Q: An isoleucine on a helix of Gll1213, a Gloeobacter protein, lies among several side chains of a minibinder. How does the site look?

Target: MSNAVGRSRPVSGNAAEPGAGSLQQAVAVDNYRAIKVLSIQFSLSRKQVKEIFGISERTQYRYERENPMLKPSVGDRLKRFRRILTQAVDLFEDEGEAERWLASSKVDLEGLAPLDLLGTDEGSKRVEQMLYRAEYGIFG

Starting binder: GEEAAKQAAVALIREVRGGKILPEDDQIFLAEVAVDGFPLTDDERARAVRAAVDEILEEQRRQ

The predicted pose of the binder on its target:
């Protein structure tokens, strides 16, 4: 039996370790703060936050003050957003390039950016497909 | 302590912004998120947030 279980000291008071990926810690809890951090990271307007995460602009103002836990439907949208971001970062091997690709208008999307599609399952699947096809085009 | 909180705030702002320039209000928000993870007095928290944002703003002016 491994003795790793003997380390039961709570680490929540040490959550903000320097150099340990502060962004991941800042968005680890499914409260509104995680969405606000992402909105800053991607320069999302309130309209885009509404479309991607399903939070009305009026509710966003209130949530900025209250920092509530997210409703399950909003949490699922956040999880989907994170999954797509991870796929993009894995493809480009650079977070900045992934962010730029997600934010840039595409002819194949009739001028929309991939970010504009992430408010629906169908749009998200299109973005996942585009990332998959770009992988083939980059390497093959 | 207070210096560790400041450094965490600077690190978070840098990580989130990448190569962009963020509005000061967004920098303040991110700094507050970072320092919230530290057991600080209200005065220490306010100083750490201000110091982190000031460091980022000065960095931007030099570049």
């Amino acid at each position: 039996m491994s003795n790793a279980v003997g380390r039961s000291r709570p680490v929540s008071g040490n959550a903000a370790e320097p150099g340990a990926g502060s962004l991941q810690q800042a968005v680890a809890v499914d409260n509104y703060r995680a969405i606000k951090v992402l909105s800053i990271q991607f320069s999302l307007s309130r309209k885009q936050v509404k479309e991607i995460f399903g939070i009305s602009e009026r509710t966003q103002y209130r949530y900025e003050r209250e920092n509530p836990m997210l409703k399950p439907s909003v949490g699922d949208r956040l999880k989907r957003f994170r999954r797509i971001l991870t796929q993009a970062v894995d493809l480009f091997e650079d977070e900045g390039e992934a962010e730029r690709w997600l934010a840039s208008s595409k002819v194949d999307l009739e001028g929309l950016a991939p970010l504009d599609l992430l408010g629906t399952d169908e749009g998200s699947k299109r973005v996942e497909q585009m990332l998959y096809r770009a992988e083939y085009g980059i390497f093959g | 302590g207070e210096e560790a909180a400041k450094q965490a705030a600077v690190a978070l702002i840098r990580e989130v912004r990448g190569g962009k320039i963020l509005p000061e209000d967004d920098q303040i928000f991110l700094a507050e998120v970072a320092v919230d993870g530290f057991p600080l007095t209200d005065d220490e928290r306010a100083r750490a947030v201000r110091a982190a944002v000031d460091e980022i703003l000065e960095e931007q002016r030099r570049q």

A: That is the target's Ile40, met by the binder's Val16, Leu22, Asp26 and Leu30. The binder's first helix also reaches target Leu23 and Ala26, and its second runs past target Arg33, Lys36 and Val37. Every structure here, and every gain, loss or tie, is a computed estimate rather than a measurement. Each round mutates the baseline, the best binder so far.

Q: Binder Glu15 rests against target Leu23 and hydrogen-bonds to its backbone, but lies near the like-charged Glu95. Could Glu15Asn give a tighter hold?

A: No, the predicted hold is far looser. Asn15 makes no lasting contact, and binder Leu12 loses Leu23 too. The shorter side chain probably cannot reach the backbone, which seems to outweigh any relief from repulsion.

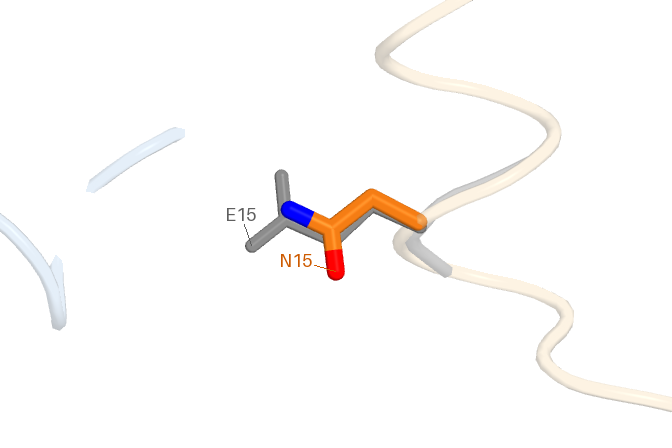
Glu15Asn with the old binder overlaid on the new pose, the old side chain gray and the new orange; target residues, blue in these close-ups, are too distant to appear. Only one of the repeated predictions is pictured each time, with dashes for its possible hydrogen bonds; the text counts only contacts that most of the models share.

Q: Phe29, on the binder's second helix, lies against target Arg33 and Lys36. Would one expect Phe29Tyr to bind less well than the baseline?

A: No, better binding is expected, and Tyr29 joins the baseline. The pose shifts, and the ring now meets Lys36 and Ile40. Tyrosine keeps a flat face for their hydrocarbon portions, while its hydroxyl may suit the charged surroundings.

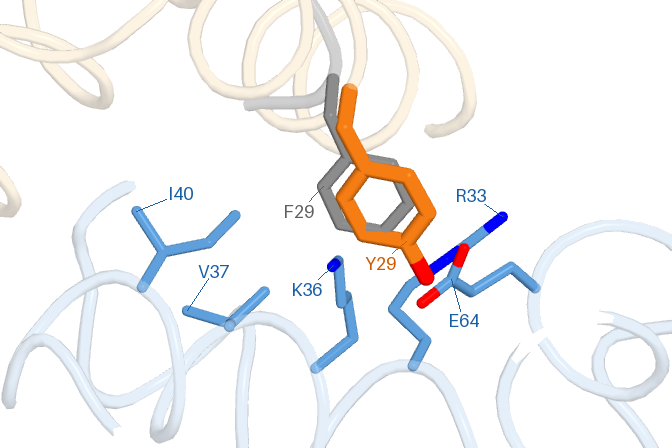
Phe29Tyr with target Arg33, Lys36, Val37, Ile40 and Glu64.

Q: Gln27, on the same helix, has no steady contact with the target. Is binding preserved, improved or reduced following Gln27Leu?

A: Improved, in the prediction, so Leu27 is carried forward. It makes no steady contact either, leaving the gain unexplained by the interface. Leucine favors helices and might steady the binder itself.

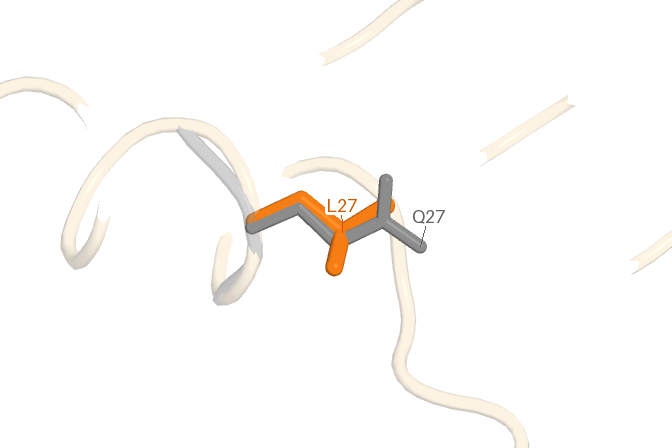
Gln27Leu with the old binder overlaid on the new pose and no target residue near enough to draw.

Q: Ala11, on the first helix, grazes target Gly21, and the binder's Val33 leans on the target's Arg33. Could Ala11Leu+Val33Leu tighten the hold?

A: No, the modelled hold is much looser. Leu11 has no steady partner, and Leu33 still meets Arg33. The added bulk gains nothing evident, but the loss cannot be assigned to either mutation alone.

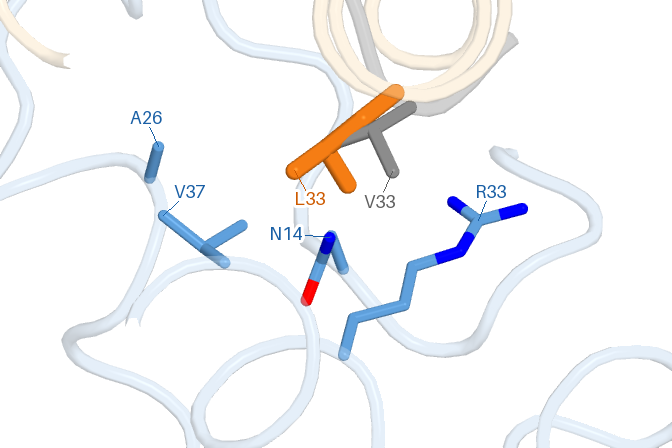
Val33Leu with target Asn14, Ala26, Arg33 and Val37.

Q: Binder Leu30 nestles against target Val37 and Ile40. Would one anticipate weaker binding from Leu30Arg?

A: Yes, far weaker binding is predicted, and the variant has no reliable placement on the target. A long, charged side chain is probably a poor match for a nonpolar patch that leucine fits closely.

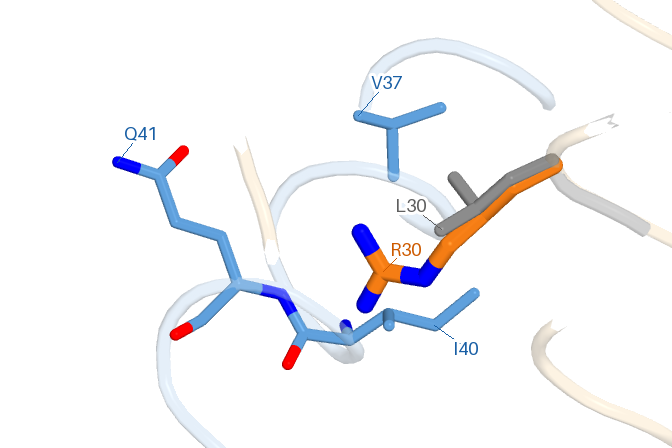
Leu30Arg laid onto the earlier pose, with target Val37, Ile40 and Gln41.

Q: Asp26, early in the binder's second helix, touches target Ile40. Does Asp26Arg preserve, improve or reduce binding?

A: It sharply reduces predicted binding, and how the variant would sit is uncertain. A short acid becomes a long base near target Lys36 and Arg33, so both size and charge could be responsible.

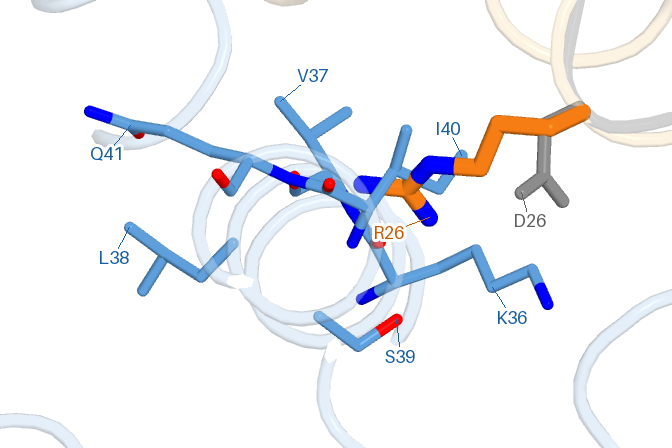
Asp26Arg laid onto the earlier pose, with target Lys36, Val37, Ser39, Ile40 and Gln41.

Q: In the current baseline, binder Tyr29 lies along target Lys36 and Ile40 and also reaches Arg33. Could Tyr29Lys give a firmer grip?

A: No, the computed grip is far weaker, with no dependable docking arrangement. Lysine gives up the ring and brings a positive charge toward two basic target residues, and either change could cost the fit.

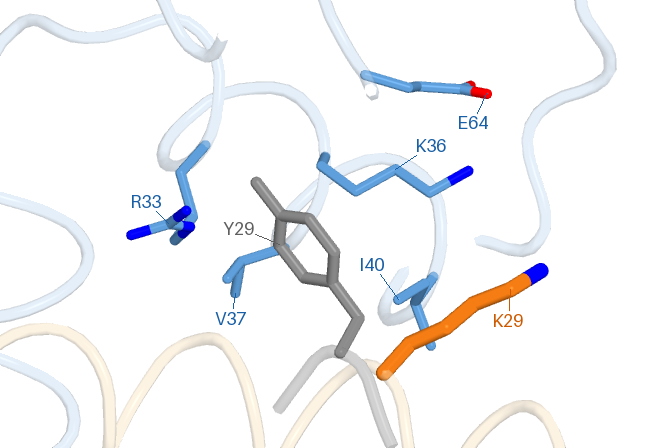
Tyr29Lys with target Arg33, Lys36, Val37, Ile40 and Glu64.

Q: Phe38, in a binder loop, rests on target Glu17. Would Phe38Tyr be expected to bind less well?

A: No, comparable binding is expected, and the baseline keeps Phe38. Tyr38 only brushes Glu17. Since that contact fades at little cost, it is probably peripheral.

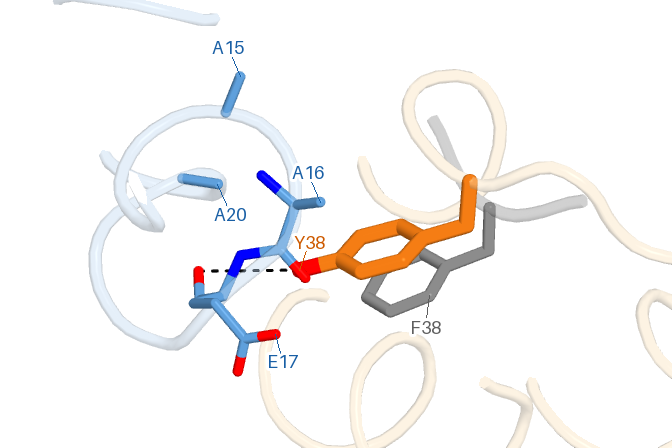
Phe38Tyr with target Ala15, Ala16, Glu17 and Ala20.

Q: Back at binder Tyr29, against target Arg33, Lys36 and Ile40, is binding preserved, improved or reduced by Tyr29Arg?

A: Greatly reduced, as modelled, and no trustworthy pose emerges. Arginine has a flat end, but it shares lysine's charge. Together these variants suggest that this position wants an uncharged aromatic ring beside the target's basic side chains.

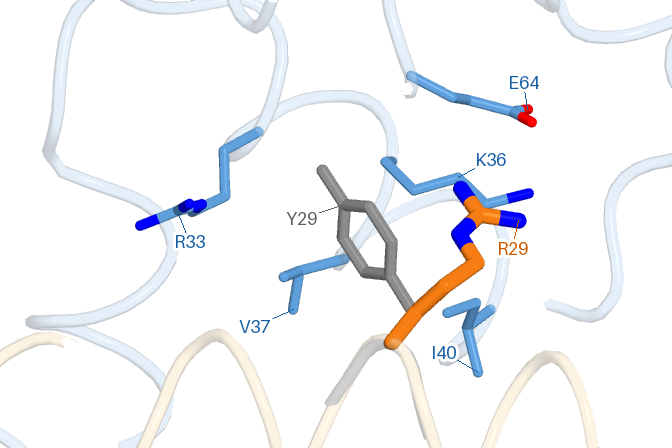
Tyr29Arg laid onto the earlier pose, with target Arg33, Lys36, Val37, Ile40 and Glu64.

Q: Binder Asp26 is an acid touching the nonpolar target Ile40. Could Asp26Val hold the target more tightly?

A: No, the predicted hold is much looser. Val26 still touches Ile40, but the pose moves. Since a small neutral residue also loses, size and positive charge cannot be the whole story. Aspartate may complement the basic surface nearby or stabilize the start of its own helix.

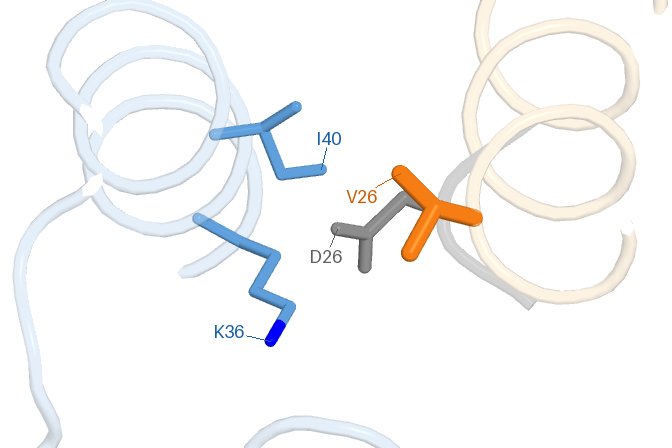
Asp26Val with target Lys36 and Ile40.

Q: At that same contact with target Ile40, would one anticipate Asp26Lys to bind less well than the baseline?

A: Yes, much weaker binding is anticipated, and the model cannot place the binder with any assurance. Arginine, valine and lysine all remove the carboxylate, which points to that group's value even though Asp26 shows no salt bridge to the target.

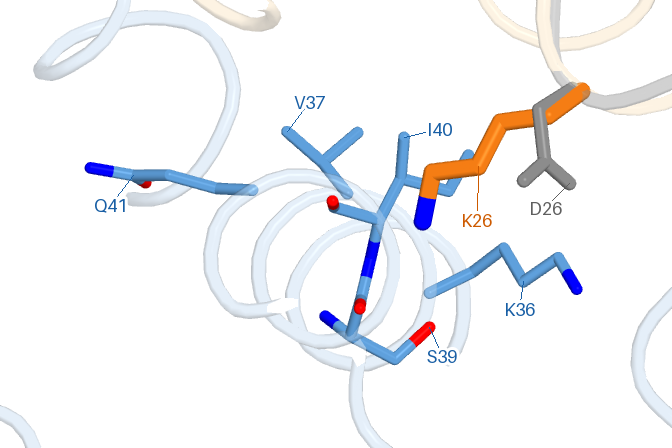
Asp26Lys laid onto the earlier pose, with target Lys36, Val37, Ser39, Ile40 and Gln41.

Q: Binder Leu30 covers target Val37 and Ile40. Is binding preserved, improved or reduced following Leu30Phe?

A: Heavily reduced, by prediction, with the binding geometry left in doubt. Phenylalanine is nonpolar, so greasiness alone is not enough. Like arginine, it is larger than leucine, and the space probably has little room to spare.

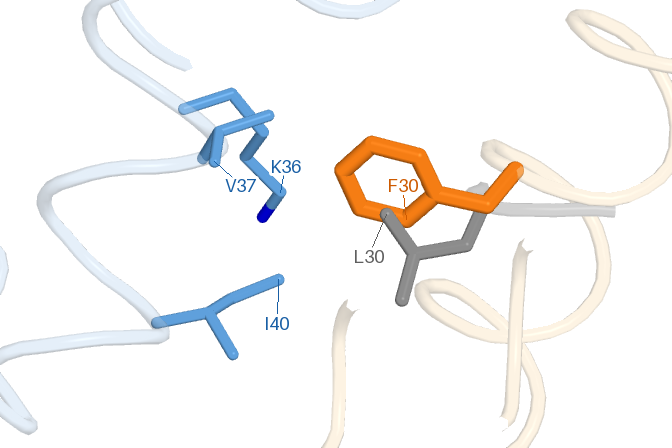
Leu30Phe with target Lys36, Val37 and Ile40.

Q: Ala4, near the start of the binder's first helix, makes no lasting target contact. Could Ala4Thr tighten the hold?

A: No, the computed hold stays similar, and Ala4 remains. Thr4 does not engage the target either, so this small change probably falls outside the working interface.

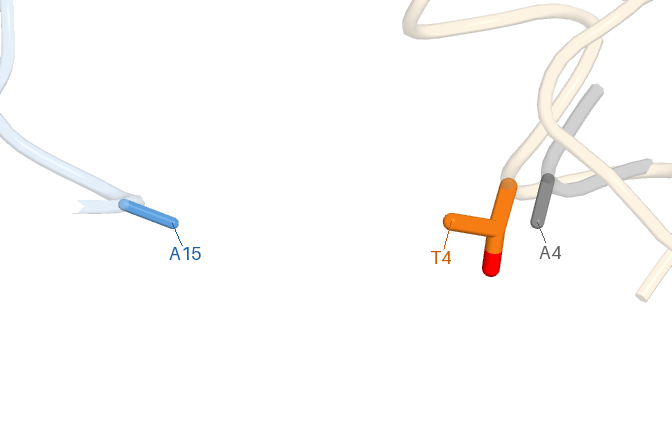
Ala4Thr with target Ala15.

Q: Leu12, on the binder's first helix, touches target Leu23 and Ala26, while Gly18, in the following loop, has no steady partner. Would one expect weaker binding from Leu12Phe+Gly18Lys?

A: No, better binding is predicted, and both enter the baseline. Phe12 keeps the old contacts and extends over target Gly21 and Ser22. Lys18 lies along target Glu95, Gly96 and Glu99, forming salt bridges with both glutamates. The pose shifts, and binder Val16 leaves Ile40. A broad ring over small residues and a base beside acids are both plausible gains, but their contributions cannot be separated.

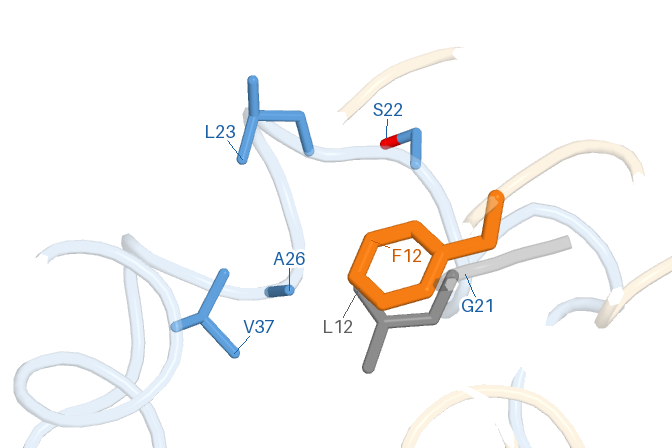
Leu12Phe with target Gly21, Ser22, Leu23, Ala26 and Val37.

Q: Lys20, in that loop, hydrogen-bonds to the backbone of target Gln41 and pairs with Glu99, while binder Asp26 touches Ile40. Does Lys20Arg+Asp26Met preserve, improve or reduce binding?

A: It reduces predicted binding. Arg20 hydrogen-bonds to target Ser43 and the backbone of Ile40 and Gln41, but lacks the Glu99 salt bridge. Met26 touches Ile40, and as the pose shifts, binder Val16 returns to Ile40. The new contacts apparently do not repay the lost salt bridge or the lost aspartate; which matters more is unresolved.

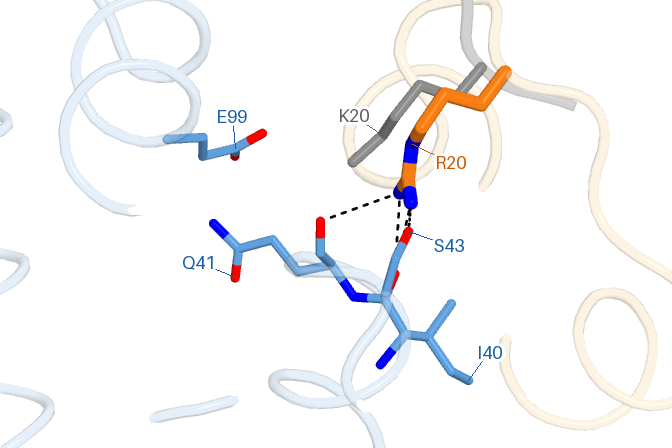
Lys20Arg with target Ile40, Gln41, Ser43 and Glu99.

Q: Binder Lys20 links to target Gln41 and Glu99, and binder Tyr29 rests on Lys36 and Ile40. Could Lys20Glu+Tyr29His give a tighter hold?

A: No, the modelled hold is far looser, without a credible pose. Glu20 would put an acid near Glu99, and His29 offers a smaller, more polar ring. Either or both could explain the loss.

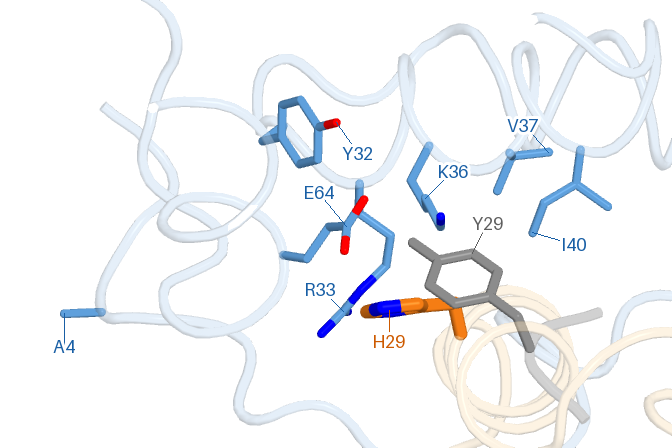
Tyr29His with target Tyr32, Arg33, Lys36, Val37, Ile40 and Glu64.

Q: Which design comes out best overall?

A: The one carrying Leu12Phe+Gly18Lys+Gln27Leu+Phe29Tyr. It is predicted to bind far better than the starting binder, and its interface is modelled with confidence.

Final binder: GEEAAKQAAVAFIREVRKGKILPEDDLIYLAEVAVDGFPLTDDERARAVRAAVDEILEEQRRQ

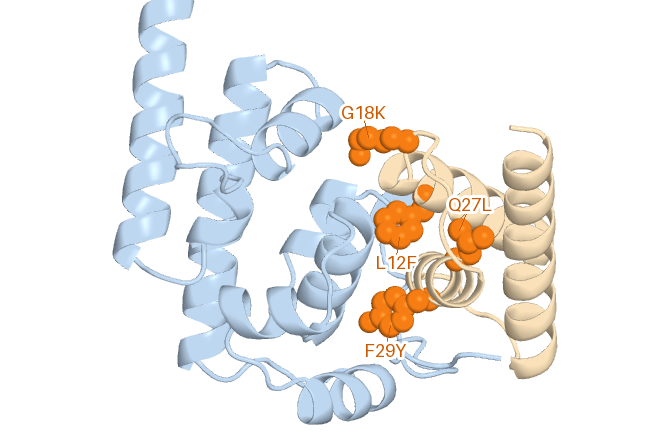
The final complex, with the target pale blue, the binder pale orange and the side chains that differ from the start as orange spheres.

Q: What does this target want from a binder?

A: The predictions favor a close fit around target Val37 and Ile40, with leucine at binder position 30, aspartate at 26 and an uncharged aromatic ring at 29, where tyrosine does best. Binder Leu22 also covers Ile40, and Asp36 pairs with target Arg33, though neither is varied here.

Around target Leu23, they favor glutamate at binder position 15, which reaches the backbone. Phe12 on that same patch and Lys18 beside target Glu95 and Glu99 are favored as a pair, and Lys20 bridges Gln41 and Glu99. Leu27 helps without a visible contact, while positions 4 and 38 tolerate the modest changes tried.

The predictions argue against positive charge at binder positions 26, 29 and 30, a side chain larger than leucine at 30, shortening Glu15 to asparagine, and enlarging 11 and 33 together. They also disfavor trading Asp26 for a nonpolar residue, even though its neighbor on the target is an isoleucine.